# Mutations in a minibinder against Ribonuclease P protein component 1

The target was Ribonuclease P protein component 1 from the Asgard group.

Target sequence: MTITPRNLIGHELVGLKAHVCDSRDPTLICRSGKIIGESKEMITLDTDTGNVLLPKSVCVFDITLPDRTVVRVDGEYLQGRPEDRLKKRLSRRW

Starting binder sequence: SGPFRYYAQTIFDKNGNPLGTVVLPLSLRLSPAEAEREVRKEFPKASDASVRRFVRAYQKLVRQQ

Predicted starting complex, target first:
Amino acid sequence: MTITPRNLIGHELVGLKAHVCDSRDPTLICRSGKIIGESKEMITLDTDTGNVLLPKSVCVFDITLPDRTVVRVDGEYLQGRPEDRLKKRLSRRW
Amino acid sequence: SGPFRYYAQTIFDKNGNPLGTVVLPLSLRLSPAEAEREVRKEFPKASDASVRRFVRAYQKLVRQQ
């Protein structure tokens, strides 16, 4: 299946390039590299200065697709495993 | 920077069930009204809360460009 902006939220992320374009933790902003690991709550990014563990819920990511399209996605919507993300009910936060 | 930058977010119905993913281009800098219109066109069952949350998030990111 070809990764597209529309299916990204339900797709495995390992192997894609990501850039943290915003975060509640300002030390994470501008971190960039290849996604080498993913859990329910975290992304592991392989950066030029080492591996960085990024909490999904505090970051907004620019993810580069294989066709070089860039998709910005709030990490809140990337929580959980890929197969679960499209089924996840909205948690109450408002 | 490139012309192929998008924002993607899950949209929900009034019961909190996911309807699908809305994708809008960041480079077009849609207004709040335009963004809302696009979301409701694709997902007529979207809850008002979900639409407002999407539009607010989209506008914040447009302004950060």

All structures and outcomes below were predicted by computation, and none was checked by experiment.

## Trial 1: V23A

V23A, in the binder's second strand, improved predicted binding. Valine had rested against target P5 and R6, and alanine still reached both. Binder Y6 gained contact with target V71, and binder T21 traded a backbone hydrogen bond to target R6 for packing, while binder G16 and N17 lost hydrogen bonds to target L90 and R89. The smaller side chain may have let the strands settle more comfortably against the target. This variant became the parent.

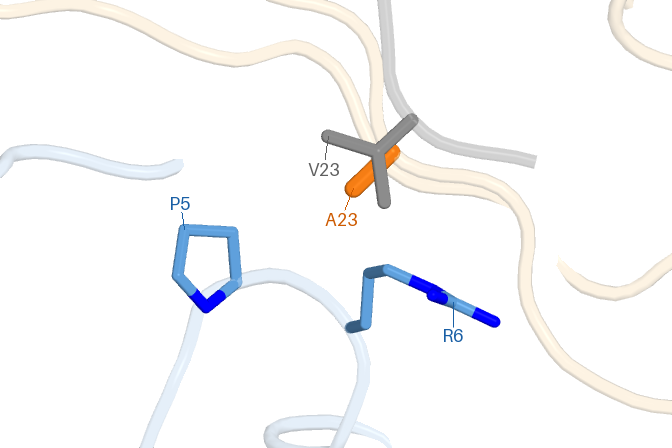
V23A beside target P5 and R6, with the old side chain in gray, the new one in orange and target residues in blue. These views use one predicted model apiece and draw its polar contacts as dashes; some don't hold up in repeat predictions, and the text doesn't count them.

## Trial 2: F12W

Predicted affinity fell with F12W, in the first strand. Tryptophan kept phenylalanine's contacts with target Y77 and L90 and added a hydrogen bond to the backbone of target K88. The hydrogen bonds from binder G16 and N17 also returned. These gains did not explain the decline, and the parent kept F12.

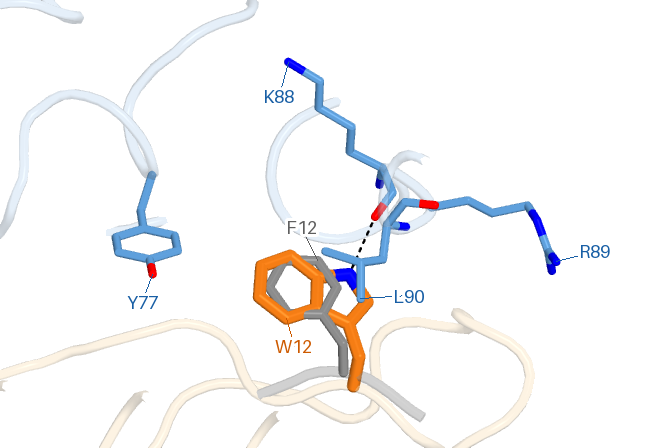
F12W with target Y77, K88, R89 and L90.

## Trial 3: Q9F

Q9F, also in the first strand, gave weaker predicted binding. Glutamine had both touched target Y77 and hydrogen-bonded to it, whereas phenylalanine only touched it. A nonpolar ring cannot replace an amide's hydrogen bonding, and its bulk may also have fitted less well. The mutation was dropped.

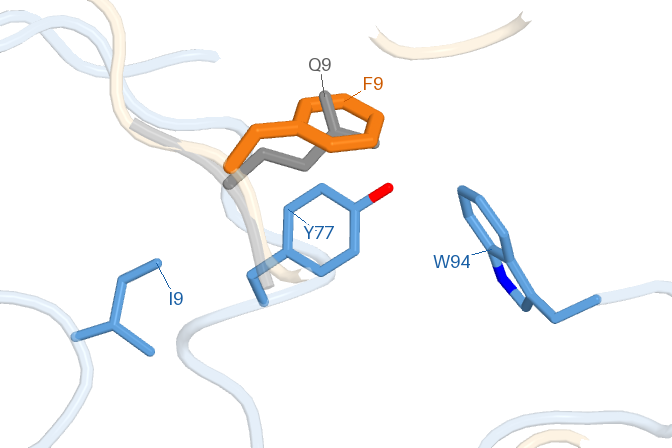
Q9F with target I9, Y77 and W94.

## Trial 4: G20Y

Predicted binding was greatly reduced by G20Y, in the second strand. Glycine had made no consistent contact with the target, and the mutant could not be placed reliably, so there were no new contacts to interpret. The position may have needed glycine's small size or backbone freedom. G20 was retained.

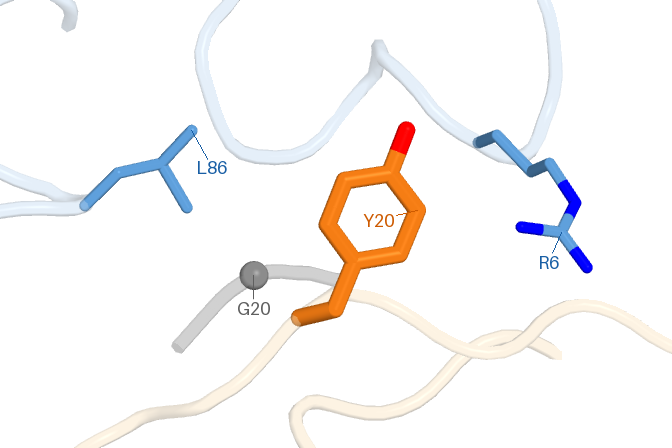
G20Y with target R6 and L86.

## Trial 5: T10Y

With T10Y, predicted affinity was far lower. The short, branched threonine in the first strand had lain against target Y77; with tyrosine, the arrangement of the complex became uncertain. A lack of room for the ring was a plausible cause, and the parent stayed as it was.

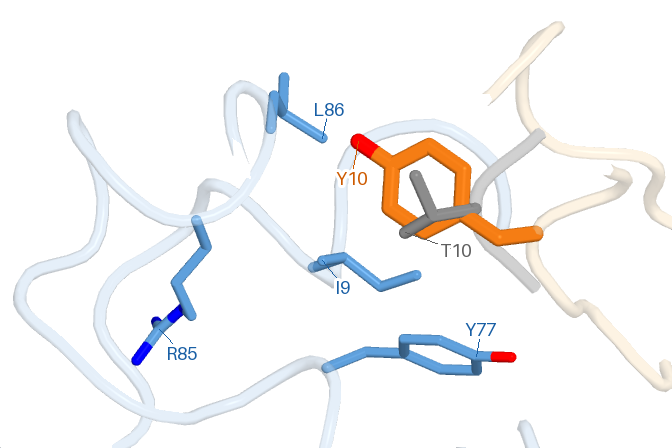
T10Y with target I9, Y77, R85 and L86.

## Trial 6: F4P

Predicted affinity rose with F4P, in the loop leading into the first strand. Phenylalanine had contributed through a backbone hydrogen bond with target V70, while proline instead lay against target D62 and R72. Farther away, binder R53 lost a salt bridge with target E76 and a hydrogen bond to target Y77. Proline restricts backbone motion and may have steadied the entrance to the strand enough to outweigh those losses. The parent now carried V23A and F4P.

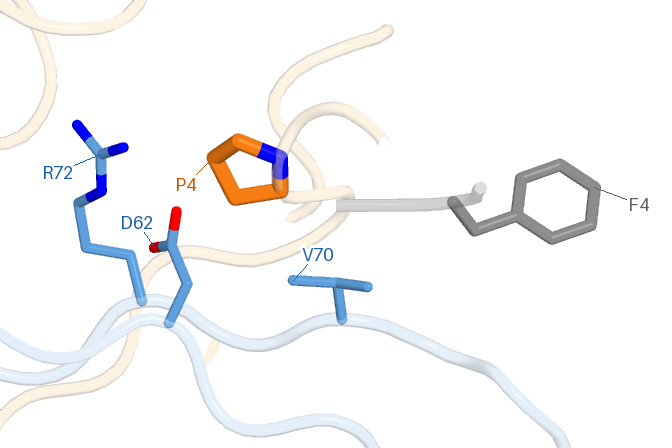
F4P with target D62, V70 and R72, the old binder superimposed on the new pose.

## Trial 7: P18Y

P18Y, in the loop between the first and second strands, made predicted binding much weaker. Proline had nestled against target L86, K87 and K88, of which tyrosine reached only L86. Nearby contacts shifted too: binder T10 left target Y77 for I9, and binder F12 left target Y77 and L90 for R89. The large ring appeared to have displaced this end of the interface, and it was not kept.

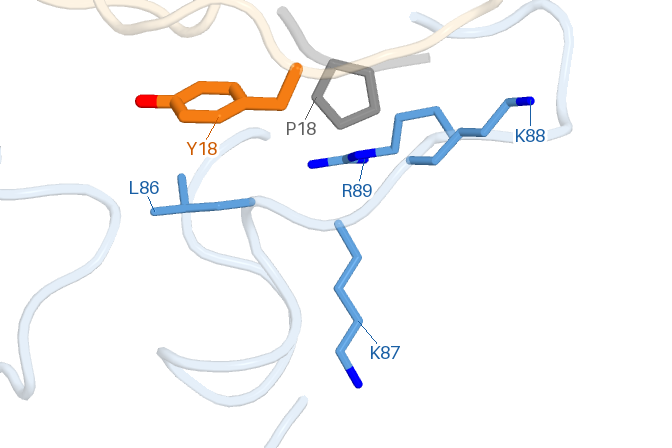
P18Y with target L86, K87, K88 and R89.

## Trial 8: P18R

Predicted affinity also fell sharply with P18R. Of proline's partners, arginine retained target L86, and it added a hydrogen bond to the backbone of target R85. Its length was probably hard to accommodate, and its positive charge may have been a further burden beside this basic stretch of the target. The parent kept proline.

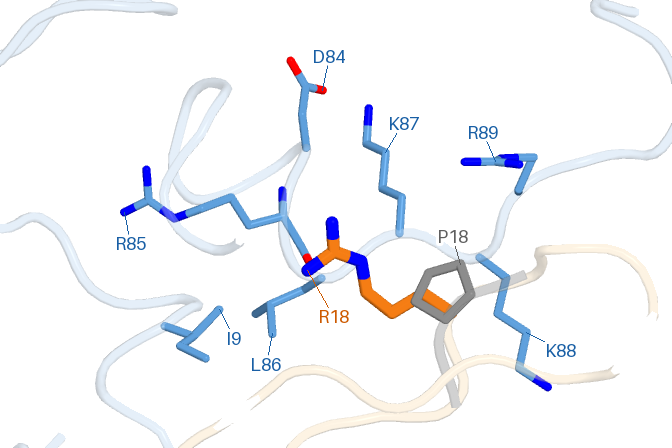
P18R with target I9 and the stretch from D84 to R89.

## Trial 9: R53Y

R53Y, in the second helix, reduced predicted binding. Arginine had leaned on target W94 while sitting near the positive charge of target R92. Tyrosine removed that pairing of like charges and touched both residues, and binder Q9 gained a hydrogen bond to target Y77. The contacts looked favorable and left the loss unexplained. R53 stayed.

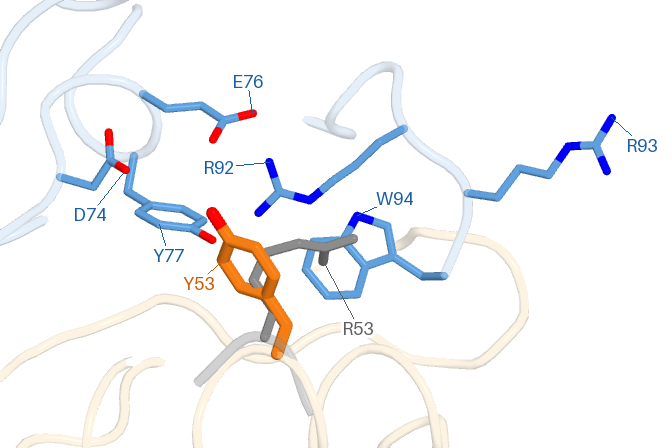
R53Y with target D74, E76, Y77, R92, R93 and W94.

## Trial 10: P18E

Much lower predicted affinity followed P18E. Glutamate formed a salt bridge with target K88 but gave up proline's packing along target L86 to K88, and binder F12 lost touch with target L90. A complementary charge was not enough, which suggested that fit mattered more than electrostatics here. The mutation was discarded.

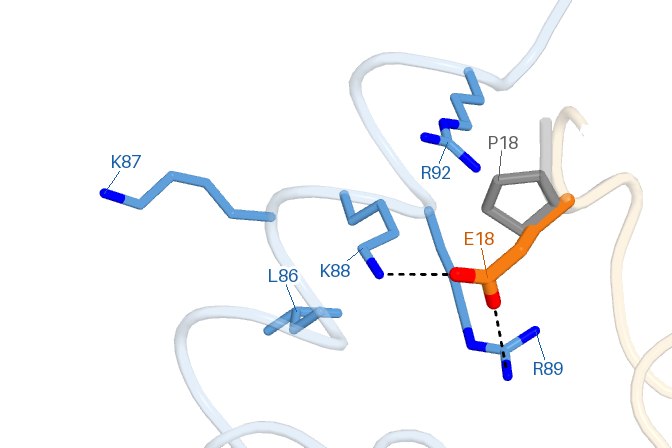
P18E with target L86, K87, K88, R89 and R92.

## Trial 11: Y6I

Predicted binding was weaker with Y6I, in the first strand. Isoleucine preserved the backbone hydrogen bonds with target V70 and R72 and the contacts with target P5 and V71, but no longer reached target T69. Binder Q9 gained a hydrogen bond to target Y77. Isoleucine generally suits strands, but tyrosine's longer, flatter side chain probably covered this surface better. Y6 was retained.

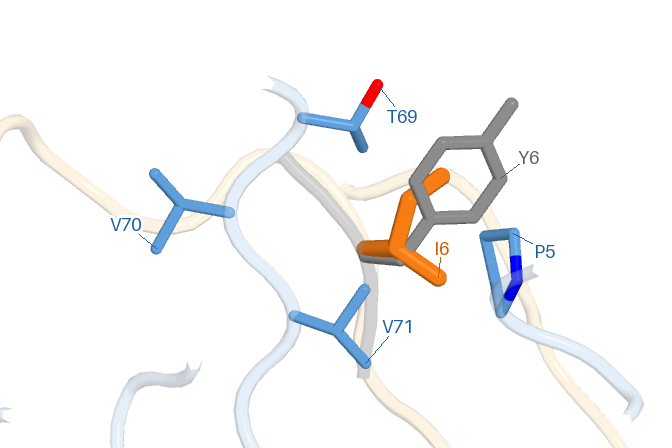
Y6I with target P5, T69, V70 and V71.

## Trial 12: P18W

P18W greatly reduced predicted binding. Where proline had fitted against target L86, K87 and K88, tryptophan yielded no dependable model of the complex. The result was consistent with limited space at this loop position, although no particular clash could be established. The parent was left alone.

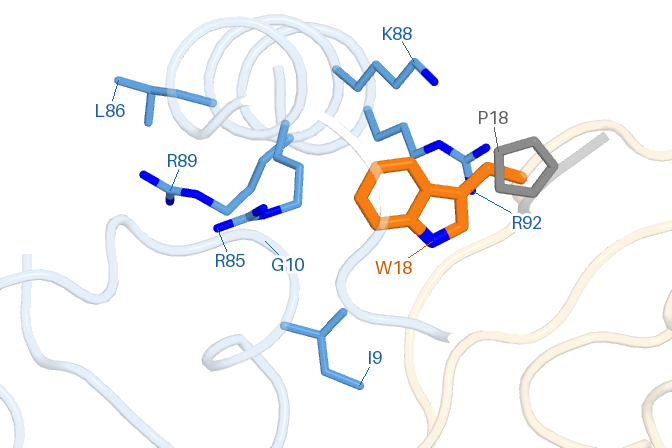
P18W with target residues including I9, R85, L86, K88 and R89.

## Trial 13: N17R

Predicted binding was essentially unchanged by N17R, in the same loop. Asparagine had only grazed target R89, and arginine placed a like charge near it. Any repulsion seemed to cost little, perhaps because flexible side chains at the edge of an interface can turn toward solvent. The mutation was not carried forward.

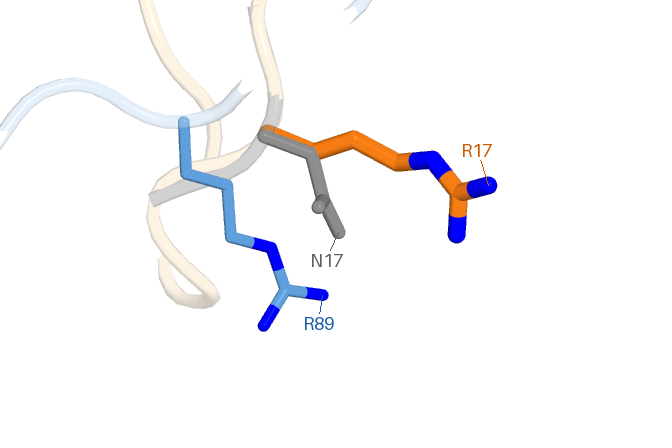
N17R with target R89.

## Trial 14: T10Q

With T10Q, predicted affinity fell steeply. Glutamine maintained threonine's contact with target Y77 and added a hydrogen bond to the backbone of target L86. Binder G16 gained a backbone hydrogen bond with target L90, and binder P18 reached target R89. The added contacts did not account for the fall; the site may have favored a short, beta-branched residue suited to a strand. T10 stayed.

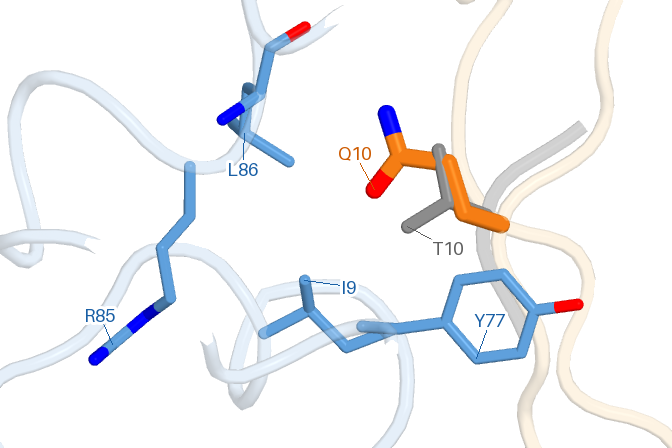
T10Q with target I9, Y77, R85 and L86.

## Trial 15: P18A

P18A left predicted affinity about the same. Alanine touched target L86 but lost proline's contacts with K87 and K88, while binder Y7 gained a hydrogen bond to target D74. The contacts with the target lysines therefore seemed dispensable, and excess size became the likelier reason for the losses with tyrosine, arginine, glutamate and tryptophan. The parent retained P18.

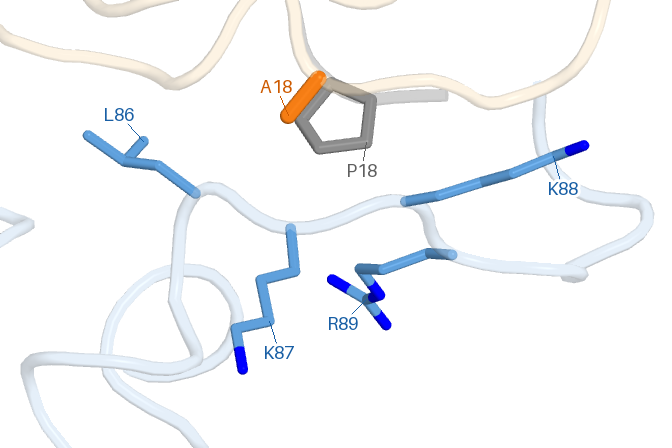
P18A with target L86, K87, K88 and R89.

## Trial 16: Q64D

Q64D, near the end of the second helix, made no appreciable difference to predicted binding. Glutamine had only brushed target R72, and the shorter aspartate found no lasting partner. Its negative charge produced no salt bridge with that arginine, so little seemed to be gained or lost. Q64 was kept.

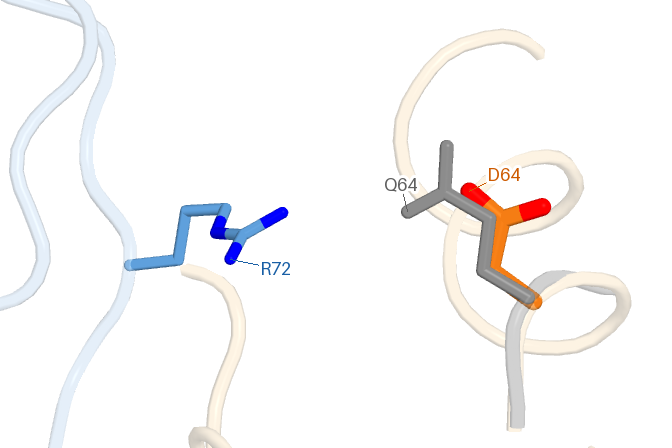
Q64D with target R72.

## Trial 17: Q9W

Predicted binding was far weaker with Q9W. In this parent, glutamine rested against target Y77 without the hydrogen bond; with tryptophan, the binder's placement was uncertain. Together with the milder loss from phenylalanine, this suggested that larger aromatic side chains were increasingly hard to fit here. The mutation was dropped.

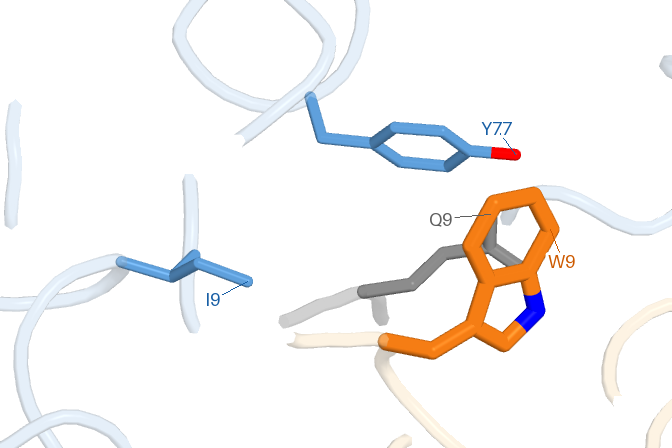
Q9W with target I9 and Y77.

## Trial 18: L61A

Predicted binding was far stronger with L61A, in the second helix. Leucine had pressed against target R72, which alanine hardly reached. Binder P4 moved from target R72 to T69 and took over backbone hydrogen bonding with target V70 from binder R5, which gained a salt bridge with target D62. Removing bulk beside target R72 may have allowed the start of the binder's first strand to seat better. L61A joined V23A and F4P in the parent.

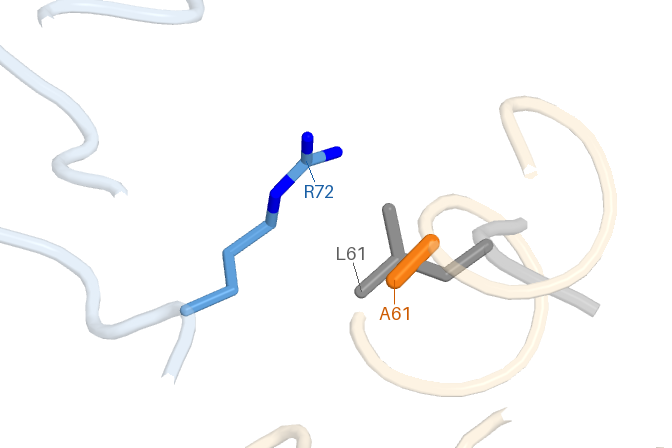
L61A with target R72.

## Trial 19: T10Y

T10Y, repeated on the new parent, again gave much lower predicted affinity. This time the contacts could be read: tyrosine touched target I9, R85 and L86 as well as threonine's partner Y77, and hydrogen-bonded to the backbone of R85 and L86. Binder P18 lost contact with target K88. As with glutamine, the longer reach brought no benefit, probably because the site suited a compact residue. The parent kept T10.

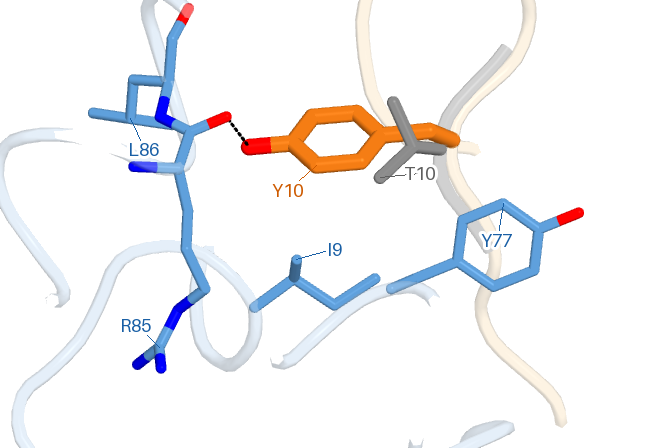
T10Y with target I9, Y77, R85 and L86.

## The final design: F4P, V23A and L61A

The best design of the series carried F4P, V23A and L61A. Its predicted binding was much stronger than that of the starting binder, and its interface was modelled with confidence.

Final binder sequence: SGPPRYYAQTIFDKNGNPLGTVALPLSLRLSPAEAEREVRKEFPKASDASVRRFVRAYQKAVRQQ

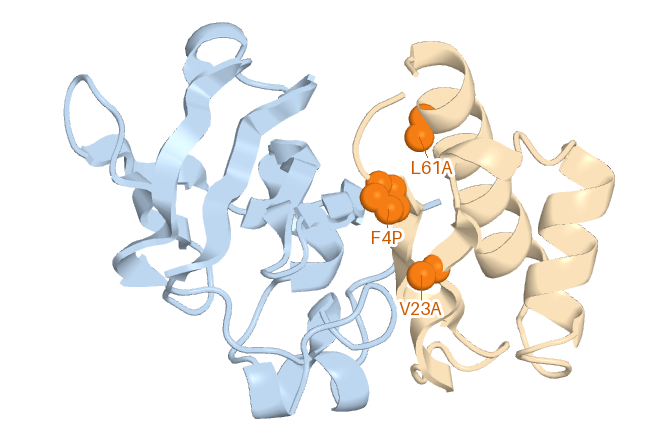
The whole final complex, with the target in pale blue, the binder in pale orange and the side chains changed by F4P, V23A and L61A as orange spheres.

## What the predictions favored against this target

The predictions favored a binder strand paired with the target's strand, through backbone hydrogen bonds from binder P4, Y6 and A8 to target V70 and R72. Proline was preferred to phenylalanine at binder position 4, and tyrosine to isoleucine at position 6. Farther along, binder Q9, T10 and F12 gathered around target Y77. The preferred side chains there were a polar amide at 9, a short branched residue at 10 and phenylalanine rather than tryptophan at 12.

Around this core, salt bridges joined binder R5, E42 and K60 to target D62, R6 and D22, respectively, although no mutation tested those binder positions. Arginine was preferred to tyrosine at binder position 53, beside target W94. The charges tried at binder positions 17 and 64 made little difference.

Small residues were favored at several other binder positions: proline or alanine at 18 against target L86, glycine at 20, alanine at 23 against target P5 and R6, and alanine at 61 near target R72. The main thing to avoid was added bulk at binder positions 9, 10, 12, 18 and 20, where every larger side chain tried lowered predicted affinity, even when it brought a new hydrogen bond or salt bridge.